Q: How does a nanobody grip a patch that is greasy in the middle, with an exposed tryptophan among small loop residues, but ringed by acids, a histidine and an arginine? The target is a Rieske domain-containing protein from bacteria, a fold that typically holds an iron-sulfur cluster. Its sequence, possibly one domain of the whole, is: MSTETSQTIRLASVKDIPEGEGREYRVGDLFVAIFRDQGEYYAIEDYCPHAGAPLNDGPVSQGAVTCMWHGWKFSLRDGSCMNIPRGFPVRTFPLKIEGEDIYVTLPTGDAPVNDMNQES
The starting nanobody is: QVQLVESGGGLVQAGDSLRLSCAASGRTDSIKLMGWFRQAPGKERERVASIYVEDDSTDYADSVKGRFTISRDNAKRTLYLQMNTLKPEDTAVYYCAAVTTRLKTYWGQGTQVTVSS

Here is the predicted structure of the unmutated complex.
Amino acid sequence: MSTETSQTIRLASVKDIPEGEGREYRVGDLFVAIFRDQGEYYAIEDYCPHAGAPLNDGPVSQGAVTCMWHGWKFSLRDGSCMNIPRGFPVRTFPLKIEGEDIYVTLPTGDAPVNDMNQES
Amino acid sequence: QVQLVESGGGLVQAGDSLRLSCAASGRTDSIKLMGWFRQAPGKERERVASIYVEDDSTDYADSVKGRFTISRDNAKRTLYLQMNTLKPEDTAVYYCAAVTTRLKTYWGQGTQVTVSS
Repeated sequence: MSTETSQTIRLASVKDIPEGEGREYRVGDLFVAIFRDQGEYYAIEDYCPHAGAPLNDGPVSQGAVTCMWHGWKFSLRDGSCMNIPRGFPVRTFPLKIEGEDIYVTLPTGDAPVNDMNQES
Repeated sequence: QVQLVESGGGLVQAGDSLRLSCAASGRTDSIKLMGWFRQAPGKERERVASIYVEDDSTDYADSVKGRFTISRDNAKRTLYLQMNTLKPEDTAVYYCAAVTTRLKTYWGQGTQVTVSS
């Protein structure tokens, strides 16, 4: 049983994410990447568990993204690490499309940031 | 935001050494990971070496282990790549990259290294 809640928010338009690419979004302390692959959209945590590098700019192929720094490969559908034995997975987030709007369901248990750094 | 500028590239012969520099400016206190990537003509960009700012731990691509050394000078806000025993297959544009605590990746413009046999 969790004391955390979740929220469903509009992060993007379908037009913001070209086929085969990802885009980064920040909600509080949470970094989200949204990818488009073969016409489908996926939301994952934009944080490679190996080196802490973002995943949004990694190559996308056949339902997976590869981190540029050390080559860990993650399923966009379930976040599992596909190429490193016992590799840690990434979180995935529920996503739905209504019209052209992409909605993602995110946990709201993250504490407010101490420092409001805006870099995009 | 962070700006990165590479220097030190050039034309050298096989067996020579070169040292690349990458000057970082802007909000450099937020950088947590830095590295060098390279891209040869017709090939995908590849990681050469990386260094974590917190503890200076390093990692290298197998193709450069024992020949290249990544280091940094925090006071000068500069990342280095010492490249020894250069081979023609090291010919590429070399890029400096940095990741910040906001998970943003910044890239330099690149510096050409050409190694003739």

A: It needs nonpolar side chains for the middle and well-placed polar ones for the rim. Numbering here simply counts along each chain. The target's W69 is the centerpiece, with M68, F31, A53 and P54 around it and E24, D57 and H70 offering polar partners. In the starting model, the binder's framework already contributes: F37 lies against W69 and M68, W107 against M68, and R47 hydrogen-bonds to W69's backbone. One caution covers everything below: the structures and binding effects are computed, and however plausible, none has been measured.

Q: Start with R102P/K104H, both in CDR3. The binder's R102 sits near the target's R26, like charge facing like, and touches Q118. K104 forms a salt bridge with the target's E24. What is this double mutation likely to do to binding?

A: Likely enhance it, according to the prediction, so this mutant becomes the current lead. P102 now rests against the target's R26 and F31, and H104 replaces the salt bridge with a hydrogen bond to E24. Removing the repulsion near R26 may be what helps, though the two mutations are not separated.

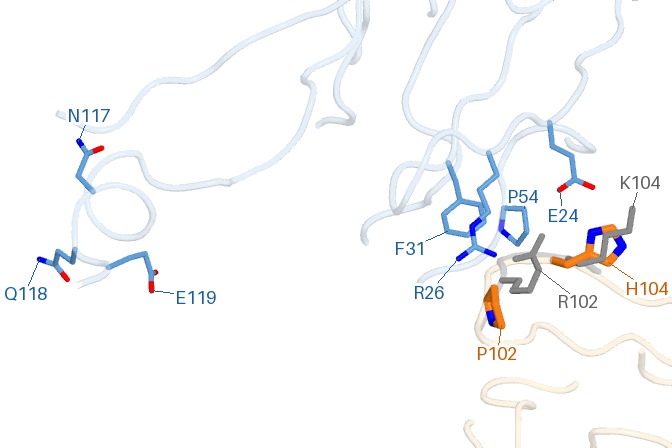
R102P and K104H near the target's E24, R26 and F31, with the old side chains gray, the new ones orange and the target's residues blue. Dashes in these pictures mark polar contacts in a single prediction; only those that persist from model to model count as bonds in the text.

Q: Onto that lead go K32E/L33V in CDR1 and Y52W in CDR2. K32 hydrogen-bonds to the backbone of the target's G52, L33 lies against W69, and Y52 lies against A51. Is binding impaired by K32E/L33V/Y52W?

A: Yes, severely impaired in the prediction, and the lead stays put. The model finds no dependable placement for this mutant, so there are no new contacts to read. Turning a positive side chain negative on a surface with several acids may contribute, but three mutations came together.

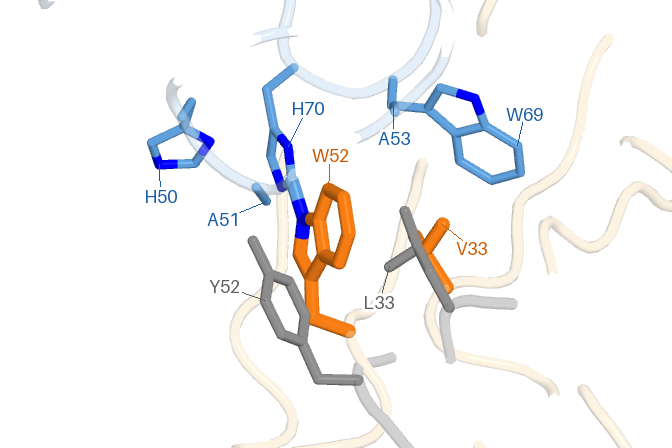
Y52W and L33V beside the target's A51, W69 and H70.

Q: Back in CDR3, L103 touches the target's F31, Y47, A53 and P54, while H104 hydrogen-bonds to E24. Does L103W/H104S make this binder stickier to the target?

A: No, far less sticky, by prediction, and the lead is unchanged. Again the binding arrangement cannot be modelled reliably. Tryptophan is much bulkier than leucine and may not fit that pocket of contacts, although the loss of H104 could matter just as much.

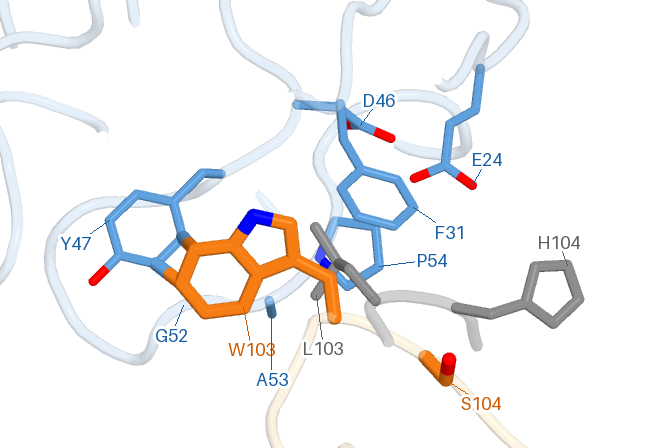
L103W and H104S near the target's E24, F31, Y47 and P54.

Q: What does L33M/L103P/T105S do to binding? L33, in CDR1, lies against the target's W69; L103 has the four contacts just described; and T105, also in CDR3, only grazes P54 and D57.

A: Nothing notable; predicted binding holds steady, and the R102P/K104H mutant remains the lead. M33 still covers W69, P103 keeps only F31, and S105 gains a hydrogen bond to the target's D57. That new bond may offset the contacts lost at 103.

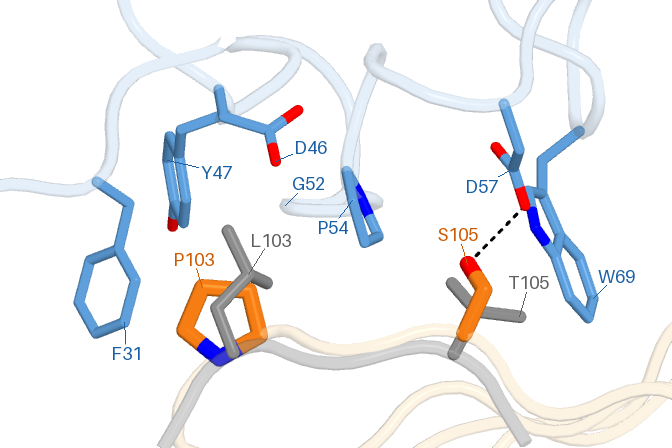
L103P and T105S near the target's F31, P54 and D57.

Q: Leave T105 alone, then, and put just L33M/L103P on the same lead. The old leucines have the same contacts as before, W69 for one and F31, Y47, A53 and P54 for the other. Is L33M/L103P a neutral change as far as binding goes?

A: Yes, neutral in the prediction, so the lead stands. M33 now reaches the target's A51, W69 and H70, and P103 touches F31, Y47 and P54. With or without T105S the result is level, so that serine shows no clear benefit in this background.

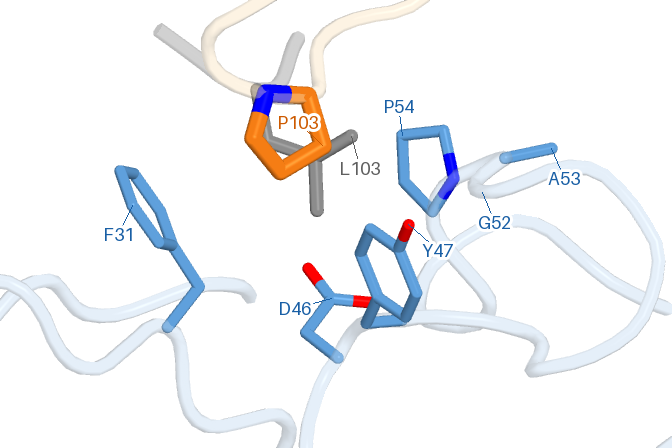
L103P near the target's F31, Y47, A53 and P54.

Q: Now keep that pair and add two CDR2 mutations, making L33M/S50V/Y52H/L103P. S50 lies against the target's W69 and hydrogen-bonds to H70; Y52 touches A51. Before I put it on the order sheet, tell me: does it hurt binding to the target?

A: No, it is predicted to help, and this mutant becomes the current lead. V50 stays against W69 without the bond to H70, while H52 both contacts H70 and hydrogen-bonds to it. M33 touches A51, A53 and W69, and P103 touches F31, Y47 and P54. Since L33M/L103P alone was level, the gain appears to come with S50V/Y52H as a pair. A nonpolar side chain against W69 and a polar one at H70 would make chemical sense.

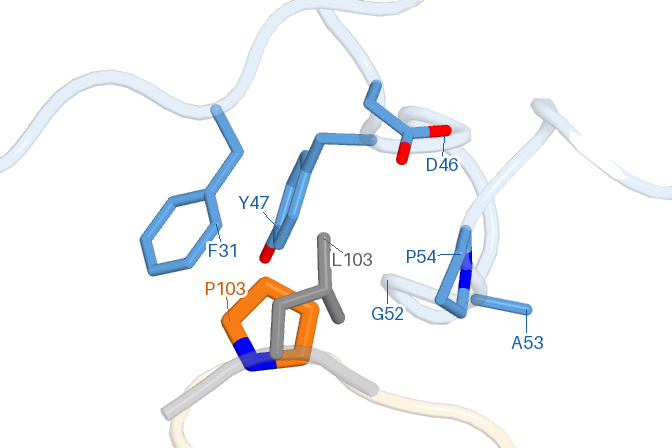
L103P near the target's F31, Y47, A53 and P54.

Q: On this new lead, what's M33I/V50Y/A98W/P103M likely to do to binding? M33 covers the target's A51, A53 and W69, V50 also lies on W69, A98 in CDR3 just brushes W69, and P103 meets F31, Y47 and P54.

A: Likely diminish it, and by a large margin in the prediction; the lead is kept. No trustworthy interface emerges for this mutant. Replacing small V50 and A98 with big aromatics may crowd the space around W69, but the four mutations cannot be told apart.

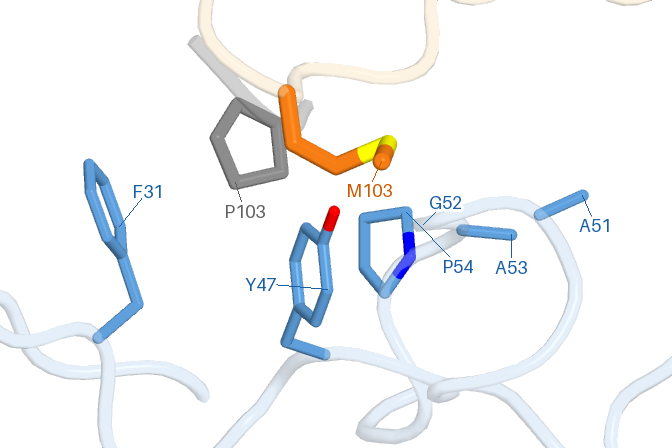
P103M laid onto the earlier design's pose, near the target's F31, Y47 and P54.

Q: Is binding impaired by K32Y/H52Y/A98I/V99Q? K32 hydrogen-bonds to the backbone of the target's A51 and G52, H52 bonds to H70, A98 brushes W69, and V99 in CDR3 is tucked against A53, P54 and W69.

A: Yes, heavily impaired by prediction, and the lead does not move. The model cannot settle on how this mutant would sit. Putting polar glutamine where V99 meets a nonpolar surface is one plausible cost, with the other three mutations still in play.

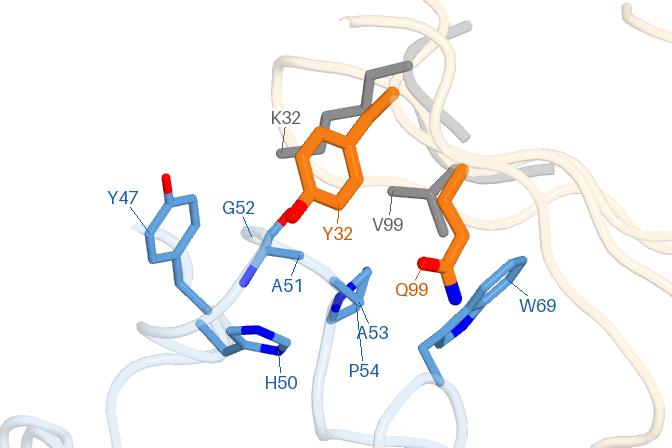
V99Q and K32Y laid onto the earlier design's pose, near the target's A51, G52, P54 and W69.

Q: Does K32W/M33Y/T105W make this binder stickier to the target? K32 holds the backbone of A51 and G52, M33 covers A51, A53 and W69, and T105 grazes P54, D57 and W69.

A: No, much less sticky in the prediction, so the lead carries on. Its binding position is left unresolved. All three replacements are bulky aromatics, and there may simply be too little room for them, though which one does the damage is unknown.

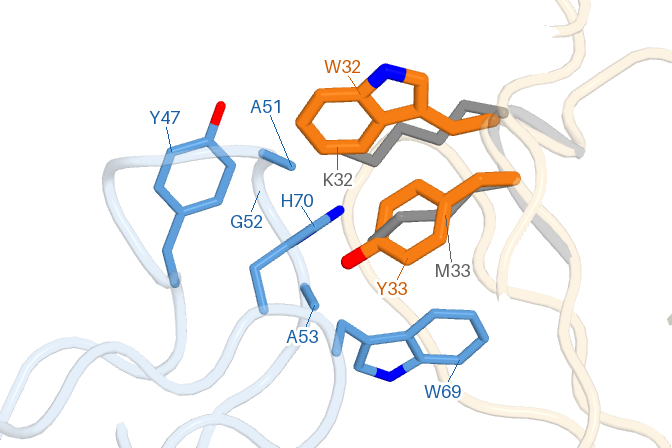
M33Y and K32W laid onto the earlier design's pose, near the target's A51, G52 and W69.

Q: What does K32Y/M33Y/M34Y/D59Q do to binding? K32 and M33 have the contacts just given, M34 in CDR1 hardly meets the target's W69, and D59 in CDR2 lies against H70.

A: It weakens predicted binding greatly, and the lead remains. Once more no reliable contacts can be listed. Three neighboring tyrosines add bulk to CDR1, which may be part of the problem, but D59Q also removes a negative charge beside H70.

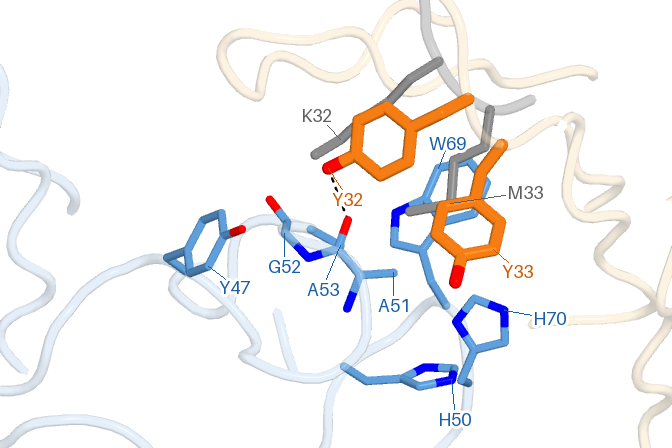
M33Y and K32Y near the target's A51, G52, W69 and H70.

Q: Next comes M33L/H52E/P103L/H104K. M33 covers A51, A53 and W69; H52 bonds to H70; P103 touches F31, Y47 and P54; H104 bonds to E24. Is it a neutral change as far as binding goes?

A: No, it is predicted to be detrimental, and the lead holds. L33 keeps all three of M33's contacts, and L103 touches F31, Y47, A53 and P54. The polar side fares worse: E52 only skims A51 and H70, and K104 scarcely meets E24. Losing those two hydrogen bonds may explain the drop, though the mutations were made together.

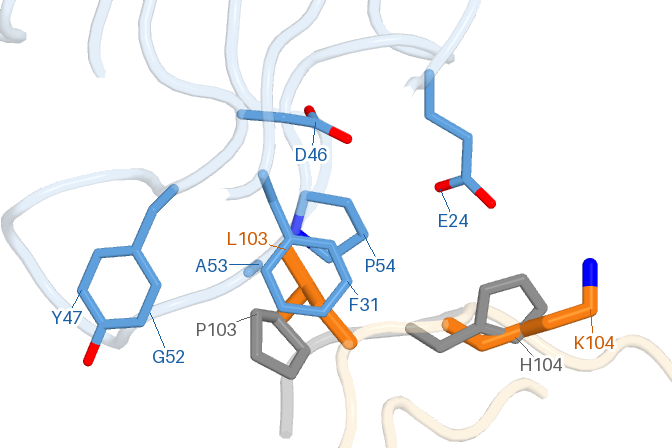
P103L and H104K near the target's E24, F31, Y47 and P54.

Q: Before I put K32I/D56G/T105S on the order sheet, tell me: does it hurt binding to the target? K32 hydrogen-bonds to the backbone of A51 and G52, D56 in CDR2 has no lasting contact, and T105 grazes P54, D57 and W69.

A: No, it actually helps, by prediction, and this mutant is the new current lead. I32 only skims the target's A51, G56 stays out of contact, and S105 hydrogen-bonds to D57. The contacts explain this only in part: one bond is gained while lysine's are lost, and no single mutation can claim the credit.

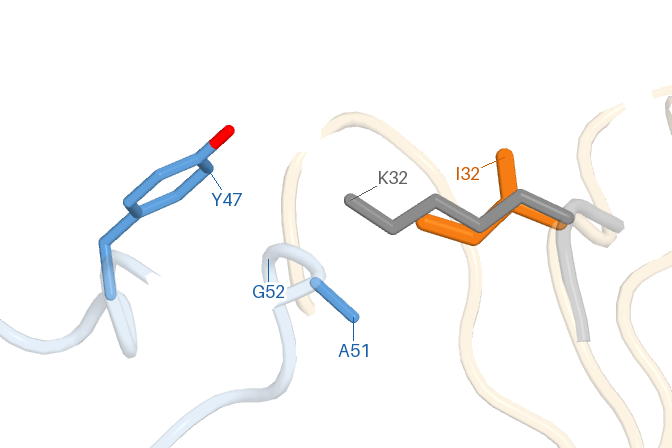
K32I near the target's Y47, A51 and G52.

Q: What's D29S/S57A likely to do to the new lead's binding? The binder's D29 is in CDR1 and its S57 in CDR2, and neither keeps a steady contact with the target.

A: Likely nothing; the prediction is level, and the lead is not replaced. S29 and A57 also stay clear of the target, which fits the lack of effect.

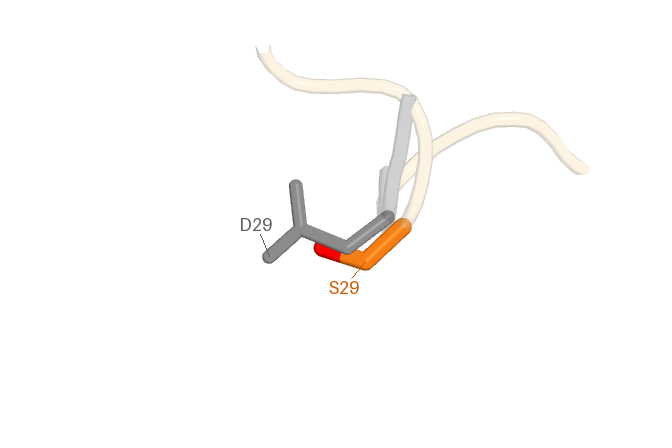
D29S, with no target residue close enough to be drawn.

Q: Is binding impaired by D29S/T100V? That is the same CDR1 mutation with one in CDR3, where T100 makes no lasting contact either.

A: No, it's preserved in the prediction, and the lead stays as it was. Neither S29 nor V100 forms a steady contact, so both positions look tolerant of these changes.

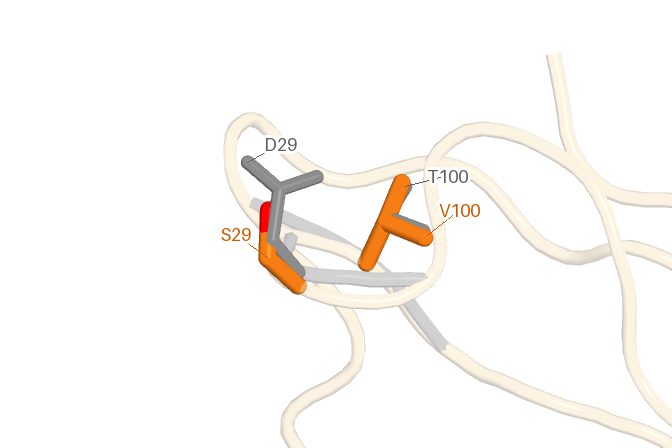
D29S and T100V, with no target residue close enough to be drawn.

Q: Does I32T/G35L/V50I make this binder stickier to the target? I32 skims A51, G35 in CDR1 sits just within reach of W69, and V50 lies against W69.

A: No, far less sticky by prediction, and the lead is retained. The mutant has no well-defined binding position in the model. Leucine is much larger than glycine, so crowding at 35 is a reasonable suspicion, not an isolated cause.

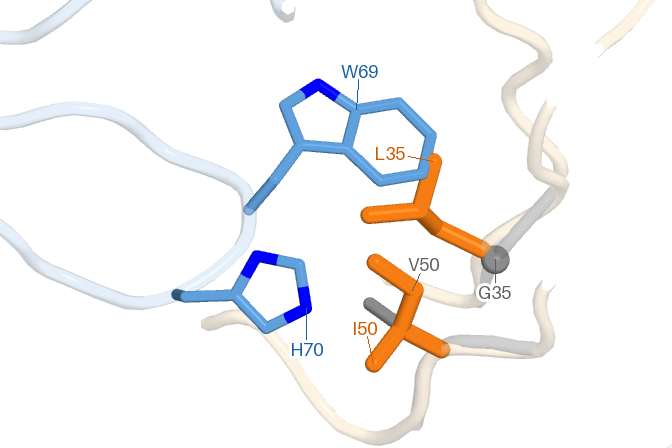
V50I and G35L laid onto the earlier design's pose, near the target's W69 and H70.

Q: What does I32T/V50T/D59E/P102K do to binding? I32 skims A51, V50 lies on W69, D59 on H70, and P102 on F31.

A: It weakens predicted binding greatly, so the lead is unchanged. Here the contacts can be read. T50 keeps W69 and bonds to H70, as does E59, but H52 loses its own contacts with H70, and T32 has no steady partner. K102 still touches F31 but puts a positive charge back near the target's R26, a likely penalty among four mutations.

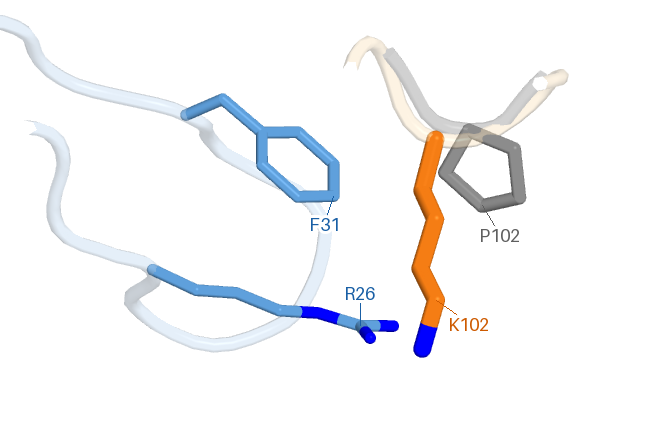
P102K near the target's R26 and F31.

Q: Is M33L/G35R a neutral change as far as binding goes? M33 covers the target's A51, A53 and W69, and G35 barely reaches W69.

A: No, it's strongly detrimental in the prediction, and the lead survives. Its contacts cannot be modelled with any assurance. L33 kept M33's contacts in an earlier mutant, so G35R is the stronger suspect: a large, charged side chain in place of glycine near W69.

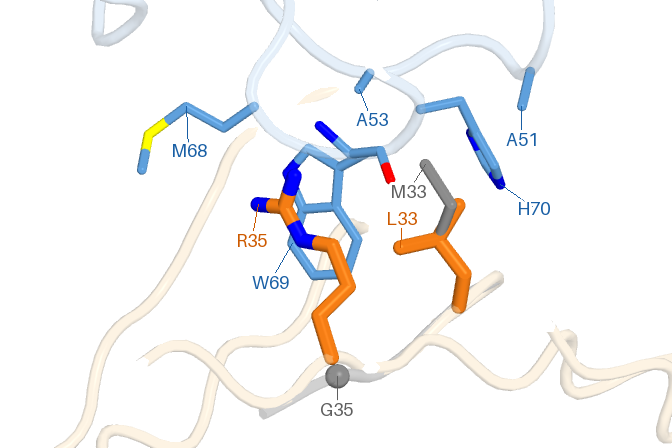
M33L and G35R laid onto the earlier design's pose, near the target's A51, A53, M68 and W69.

Q: Before I put G35S/P103F/S105T on the order sheet, tell me: does it hurt binding to the target? G35 barely reaches W69, P103 touches F31, Y47 and P54, and S105 hydrogen-bonds to D57.

A: Yes, binding is predicted to suffer badly, and the lead stands. The model offers no clear interface. S105T only restores a residue that earlier leads carried, so G35S and the bulkier F103 draw more suspicion, without proof against either.

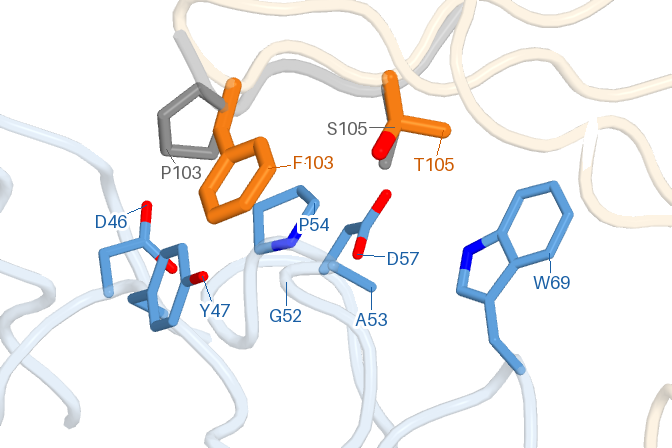
P103F and S105T laid onto the earlier design's pose, near the target's Y47, P54, D57 and W69.

Q: Which design comes out on top overall?

A: The K32I/D56G/T105S mutant, which also carries R102P/K104H and L33M/S50V/Y52H/L103P. It is predicted to bind far better than the starting nanobody. Its sequence is: QVQLVESGGGLVQAGDSLRLSCAASGRTDSIIMMGWFRQAPGKERERVAVIHVEDGSTDYADSVKGRFTISRDNAKRTLYLQMNTLKPEDTAVYYCAAVTTPPHSYWGQGTQVTVSS

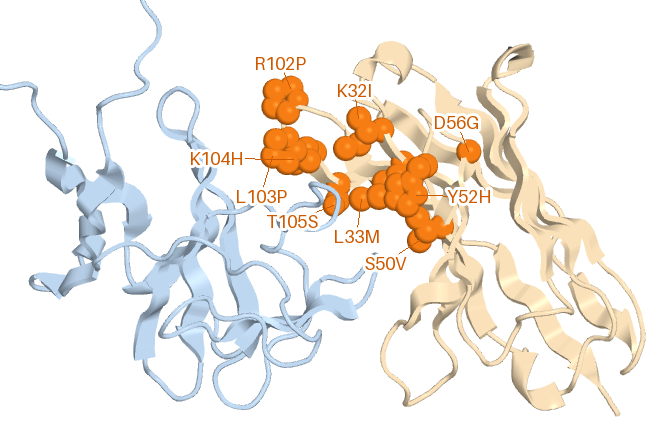
The whole final complex, with the target pale blue, the binder pale orange and the side chains that differ from the start shown as orange spheres.

Q: What, then, does this target want from a binder?

A: The predictions favor a nonpolar core over the target's W69, built from M33, V50, A97 and V99 with framework F37. Leucine also keeps the contacts at 33, whereas the mutants with tyrosine there all fared far worse, always in company. Around the core, small or compact side chains look safest: G35 was never changed without a large predicted loss, and P103 did better than the mutants carrying tryptophan, methionine or phenylalanine.

At the rim, the predictions favor polar side chains matched to their partners: H52 for H70, H104 for E24, S105 for D57. D59 beside H70 is also worth keeping, since both mutants that changed it lost heavily, though other mutations came along. Near the target's R26, avoid a positive charge at 102; proline is the better predicted choice. Position 32 is less clear: isoleucine came with a gain, while glutamate, threonine and the large aromatics came with losses, none of them isolated. Positions 29, 57 and 100 of the binder touch nothing steadily, and the changes tried there made no predicted difference, so effort is better spent on the residues facing W69 and its polar neighbors.